Mutational analysis of a nanobody designed against heat shock protein 15

The target is heat shock protein 15 from Ralstonia solanacearum.

Target sequence: MKVSTDADGRVRIDKWLWAARFFKTRSQATDAVERGRVQLNDQPVRPAKDVKIGDRVRVVAHEQQWEVDVLALAEVRGPASVAQTLYAETQASRLKRAEEGERRRLYREPATQIAGRPTKRDRRRIDKLGD

Starting nanobody, numbered sequentially along the chain: QVQLQESGGGLVQPGGSLRLSCAASGDTSGLINFGWYRQSPGKQRELVATIIRIFGESHVYSVKGRFTISRENAKNAWYLQMNSLKPEDTGVYYCHAQELGQFESWGQGTQVTVSS

Computed backbone of the complex, before any changes:
């Protein structure tokens, strides 16, 4: 797997999403872009649109919404450890995914939690994510 | 885990320079990237510079040629040298580090103000 930090480097967004392991196959990445599940710098894009380091990508993958900053480029998919070097998730995205994970866990403990009502701690976290 | 502390921010005139420092406590051997972000009022944090570590090799990126990131492994620290500063560079600068498995650490932020 070849990783590049060249400021002038360019890689198609569908290849990049596949290399970053948001999708298992190139075709799945291309389909996701065509179906409007991917934005580059807040704009919908075509699969062949080039990604540069410093770009911001929003993508719906694995039933989650991700927002990431592009840190490096790659044209082929490699090990997960290398793929994770290609991006850093934004803080807003991490907080939103963490809140969703906690909310689902609390609502999925049926016998131990009555009606899935959020706790006082969960409400404080939800309020902080609104800021 | 790793705890980060920024220093070196302050008020500077246009054209001036600042060097931001990020000191890490803990073991940094597991980091896959580390760098600097900034946030202007009303905007989201944006990448400024990063060092990506892949099996002992370091790869460096910076958004602007006026900004240079460097690392000092022996002191668990990395730096952002900012030259030829412009008012648009005003904002809160954060150091950032990421480990495998999506774990990350942020500093508290240091204010950089570029104004005459």

All structures and binding outcomes described here come from computational prediction, and none has been measured.

The first step, Gly101Ala in the nanobody's CDR3, gives a poorer predicted binder than the starting design, which serves as the template. The backbone of Gly101 hydrogen bonds to Gln84 in a target helix, whereas the variant cannot be placed reliably on the target. An added methyl group need not break a backbone bond, so this contact alone does not explain the loss.

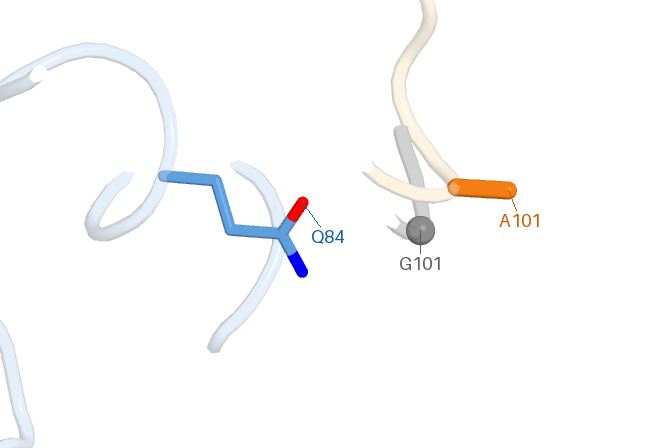
Gly101Ala is overlaid on the template's pose beside target Gln84, with the old residue in gray, the new in orange and the target in blue. Here and below, any dashes link polar atoms that lie close in one sampled model; only those that persist from model to model count as bonds in the text.

With Ile54Met in CDR2, predicted affinity falls. Ile54 lies against target Val3 and Thr85, but the methionine variant has no dependable binding mode. A flexible, unbranched chain may fit this patch less well.

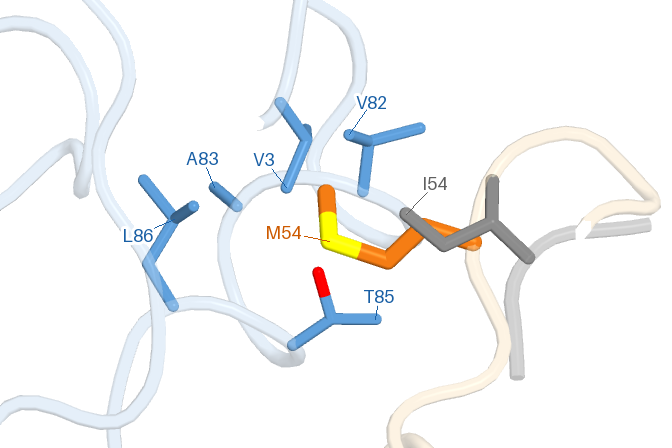
Ile54Met is overlaid on the template's pose near target Val3, Val82 and Thr85.

Thr50Ile, also in CDR2, scores below the template. Thr50 only grazes Leu71 in a target loop. Isoleucine might seem a natural partner for leucine, yet the model finds no convincing complex, perhaps because the position has little spare room.

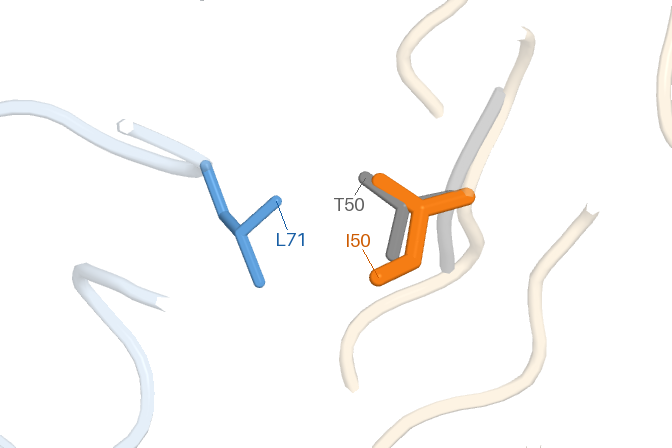
Thr50Ile is shown with target Leu71.

The CDR3 mutation Leu100Glu is predicted to bind more weakly. Leu100 rests on Ser81 and Gln84 of the target helix, and with glutamate the placement becomes uncertain. Although both partners are polar, they appear to prefer a nonpolar cover to a charge that is costly to strip of water.

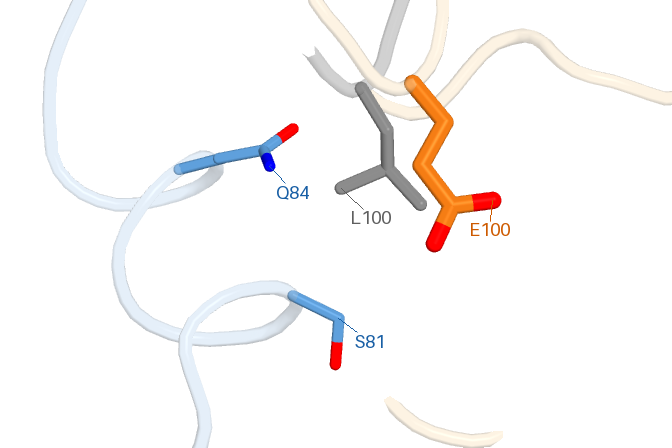
Leu100Glu is shown with target Ser81 and Gln84.

Thr50Met lowers predicted affinity. The light contact with target Leu71 again gives way to an unresolved pose. Both replacements are larger than threonine and lack its hydroxyl group, and either difference could be responsible.

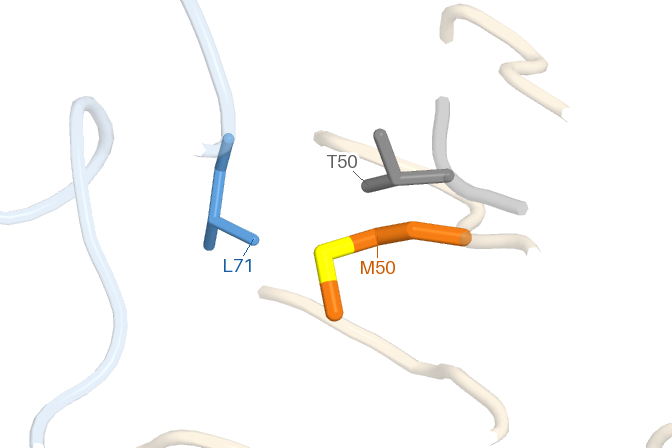
Thr50Met is shown with target Leu71.

Ile54Thr yields a poorer predicted binder, with no well-defined complex. Threonine keeps the branching of isoleucine but is smaller and more polar, so it probably offers too little nonpolar surface to target Val3 and Thr85.

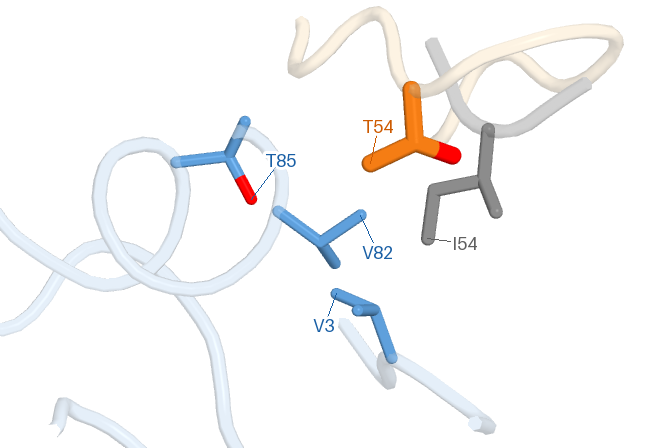
Ile54Thr is shown with target Val3, Val82 and Thr85.

The next step, Ile54Leu, scores below the template. Merely moving the branch point is enough to unsettle the pose. The three substitutions together suggest that the contact with target Val3 and Thr85 depends on the shape of isoleucine as well as its hydrophobicity. The starting design remains the template.

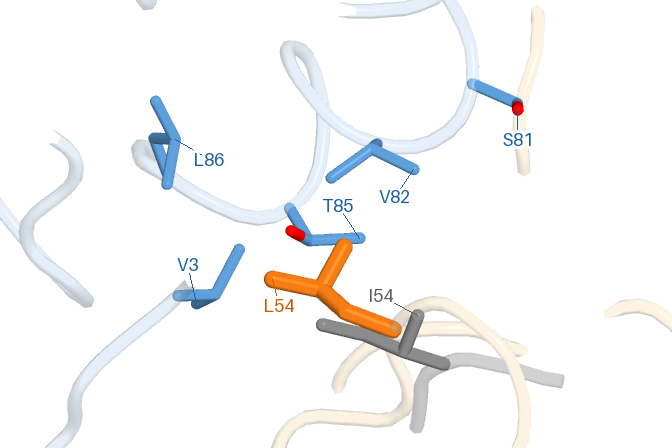
Ile54Leu is overlaid on the template's pose near target Val3, Val82 and Thr85.

Ile52Asn in CDR2 is predicted to bind far more tightly. Ile52 packs against target Leu71, Ala72 and Thr85, whereas Asn52 forms hydrogen bonds with Thr85, including its backbone. The nanobody also shifts. Its Asn33 bonds to the Thr85 backbone, and its Leu47 and Ser58 meet target Gly54 and Ile53, respectively. Meanwhile, its Ile32 leaves target Gln84, and its Ile54 leaves Val3 and Thr85. A short amide that can both donate and accept hydrogen bonds plausibly anchors the helix more precisely, although the rearrangement may share in the gain. This variant becomes the template.

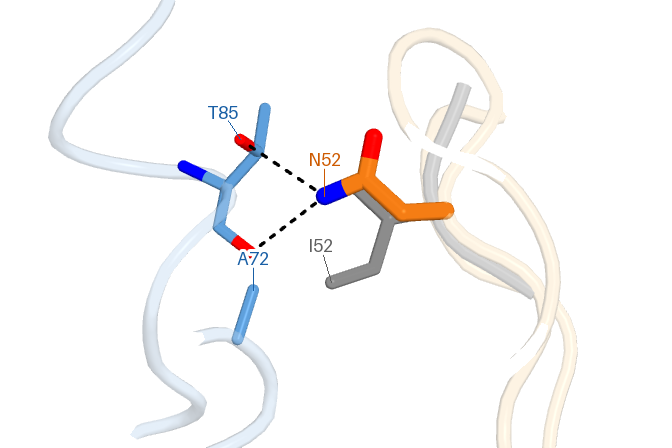
Ile52Asn is shown with target Ala72 and Thr85, with the earlier nanobody overlaid on the new pose.

Predicted affinity rises with Gln98Leu in CDR3. Gln98 hydrogen bonds to the backbone of target Tyr87 and touches Ala88, both in a strand. Leucine gives up the bond but keeps the Ala88 contact, and nanobody Ile32 returns to target Gln84. A moderately sized nonpolar side chain seems to suit the alanine's methyl group well enough to outweigh the lost bond. The mutation is carried forward.

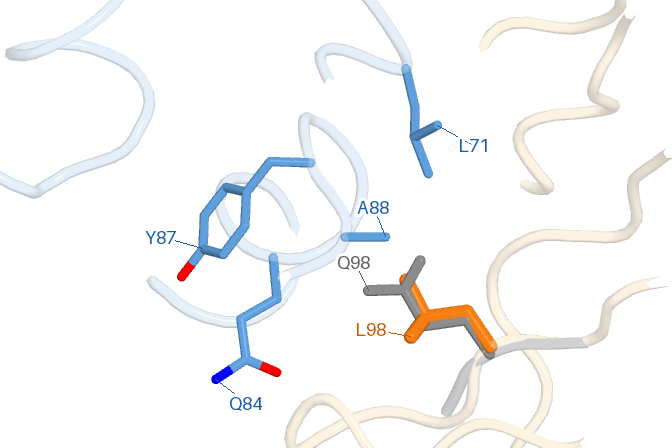
Gln98Leu is shown with target Leu71, Gln84, Tyr87 and Ala88, with the earlier nanobody overlaid on the new pose.

Leu98Tyr is a much poorer predicted binder. In place of the leucine's contact with target Ala88, there is no trustworthy pose at all. The rigid ring is probably too bulky for a space that accepts glutamine and leucine.

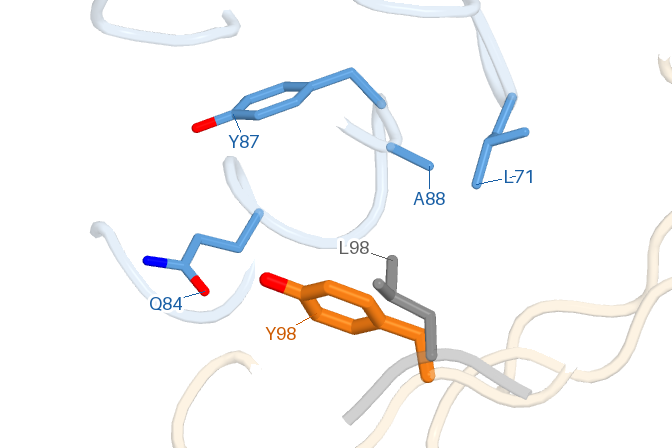
Leu98Tyr is overlaid on the template's pose near target Leu71, Gln84, Tyr87 and Ala88.

Gln102Trp in CDR3 scores far below the template. Gln102 hydrogen bonds to the target backbone at Gln84, Tyr87 and Glu89, and also lies against Tyr87. The tryptophan variant fails to settle on the target, presumably because a large indole with a single donor cannot reproduce the amide's network.

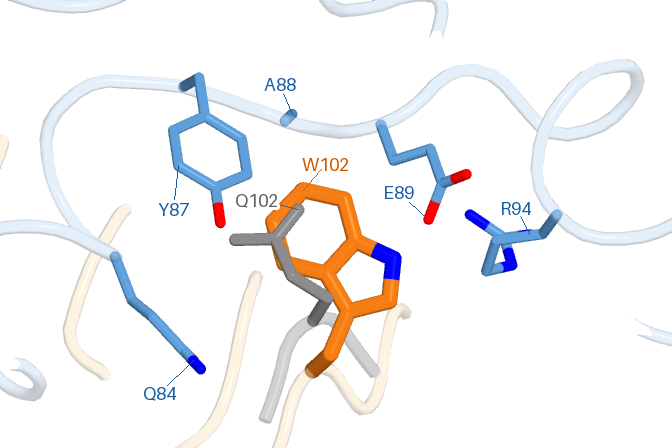
Gln102Trp is overlaid on the template's pose near target Gln84, Tyr87 and Glu89.

Gly101Ala, now made on the template carrying Asn52 and Leu98, leaves predicted affinity essentially unchanged. Ala101 preserves the backbone hydrogen bond to target Gln84. The contrast with the first step suggests that tolerance of a methyl group here depends on the rest of the interface. The template keeps glycine.

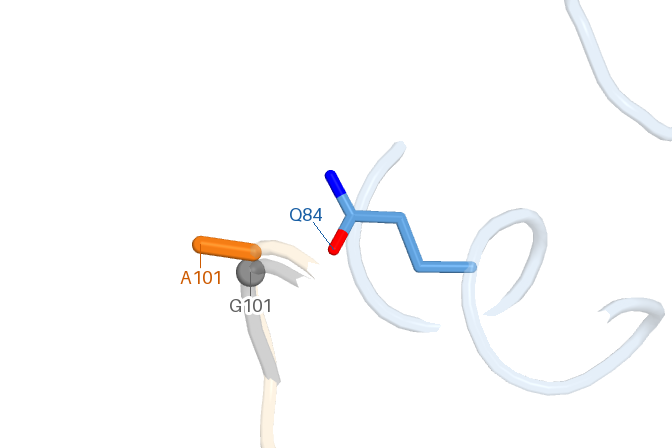
Gly101Ala is shown with target Gln84.

With Gly101Thr, the nanobody is predicted to bind much more weakly. Residue 101 loses its bond to target Gln84 and makes no lasting contact instead. Nanobody Ile32, Asn33 and Gln44 also lose their links to target Gln84, Thr85 and Arg56, respectively. New contacts from nanobody Ile54 to target Thr85, and from Phe55 to Ala72 and Leu86, do not compensate. A branched side chain probably hinders the close approach of the CDR3 backbone to the helix.

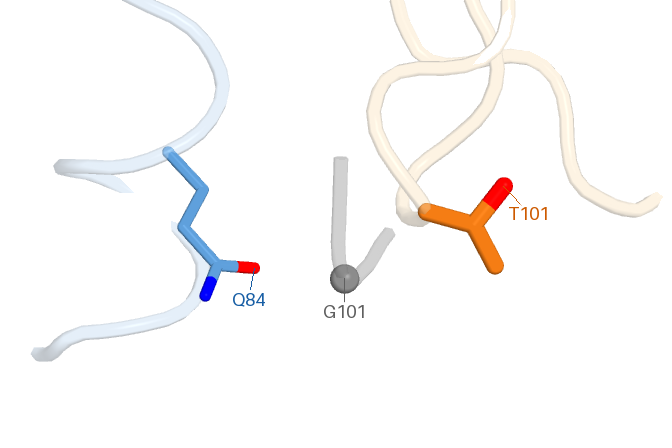
Gly101Thr is shown with target Gln84.

Glu104Gln in CDR3 gives a better predicted binder. Glu104 lies against target Arg94 and forms a salt bridge with it, whereas Gln104 hydrogen bonds to the backbone of target Glu89. The neutral amide can act as a donor and may sit more comfortably near that acidic residue, while an exposed salt bridge often contributes little. Elsewhere, nanobody Phe55 gains a contact with target Ala72, Asn33 loses its bond to Thr85, and Leu98 eases away from Ala88. The variant is adopted as the template.

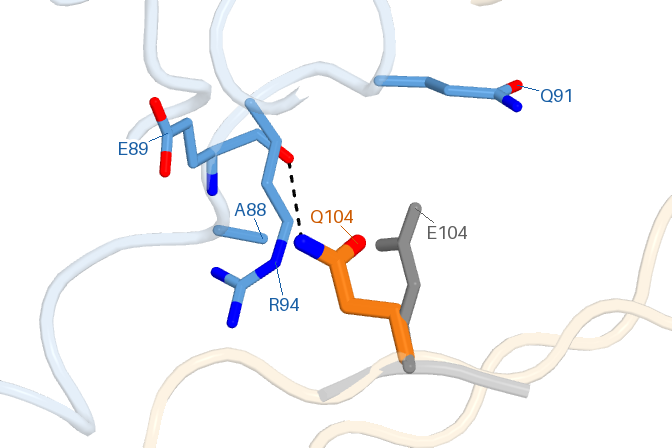
Glu104Gln is shown with target Glu89 and Arg94.

Predicted affinity falls sharply with Leu98Asp. Leu98 now only brushes target Leu71, Gln84 and Tyr87, yet aspartate leaves the complex without a credible arrangement. These light contacts hardly account for so large a loss, and the likelier cause is a negative charge in a partly enclosed site.

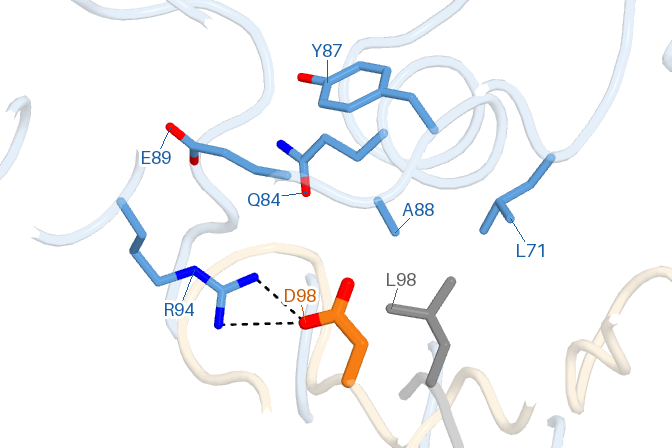
Leu98Asp is shown with target Leu71, Gln84 and Tyr87.

Phe55Tyr in CDR2 scores about level with the template. Phe55 sits among target Val3, Ala72, Ala74, Val82 and Leu86. Tyrosine retains the contacts with Val3, Ala72 and Leu86, and its hydroxyl gains no hydrogen bond. Either ring appears adequate for this nonpolar patch, and phenylalanine is kept.

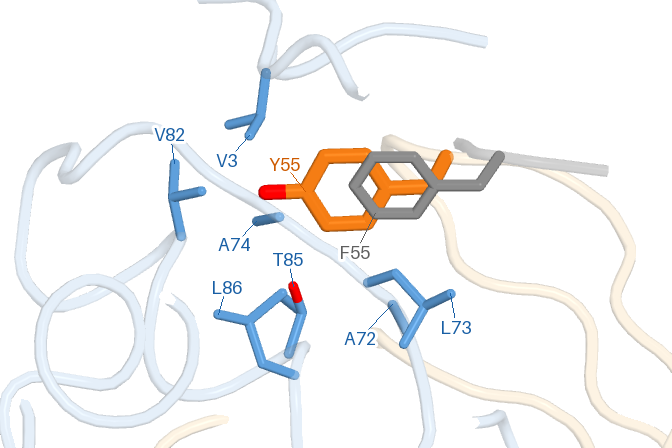
Phe55Tyr is shown with target Val3, Ala72, Ala74, Val82 and Leu86.

The best design overall combines Ile52Asn, Gln98Leu and Glu104Gln. It is a far better predicted binder than the starting nanobody, and its interface is modelled with confidence.

Final sequence: QVQLQESGGGLVQPGGSLRLSCAASGDTSGLINFGWYRQSPGKQRELVATINRIFGESHVYSVKGRFTISRENAKNAWYLQMNSLKPEDTGVYYCHALELGQFQSWGQGTQVTVSS

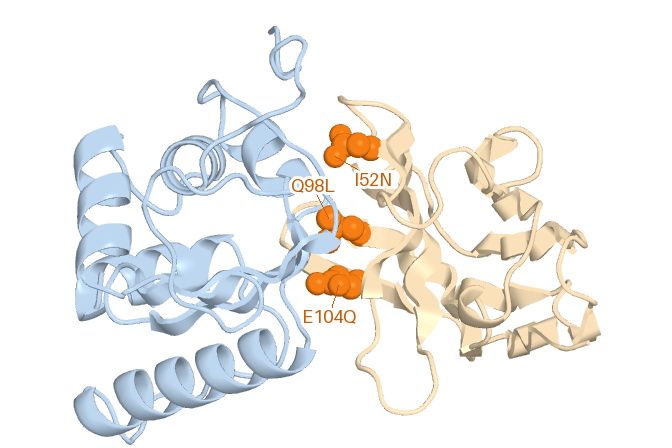
The final complex is shown with the target in pale blue, the nanobody in pale orange and the mutated side chains as orange spheres.

Against this target, the predictions favor neutral amides that bond to its backbone from Gln84 to Glu89: nanobody Asn52 at Thr85, Gln102 at Gln84, Tyr87 and Glu89, and Gln104 at Glu89. Nonpolar side chains surround these bonds, with an aromatic ring at 55 on the patch around target Ala72 and Leu86, isoleucine at 54 beside Val82, leucine at 100 over Ser81 and Gln84, and leucine at 98. Framework Tyr37, Gln44 and Arg45 add hydrogen bonds to target Asp69 and Arg56, although these positions remain untested.

Position 101 is best left as glycine, with alanine tolerated only in the later template. The predictions disfavor threonine there, acidic residues at 98, 100 and 104, and bulky rings at 98 and 102. In the starting pose, at least, they also disfavor larger hydrophobic residues at 50 and even conservative replacements of Ile54.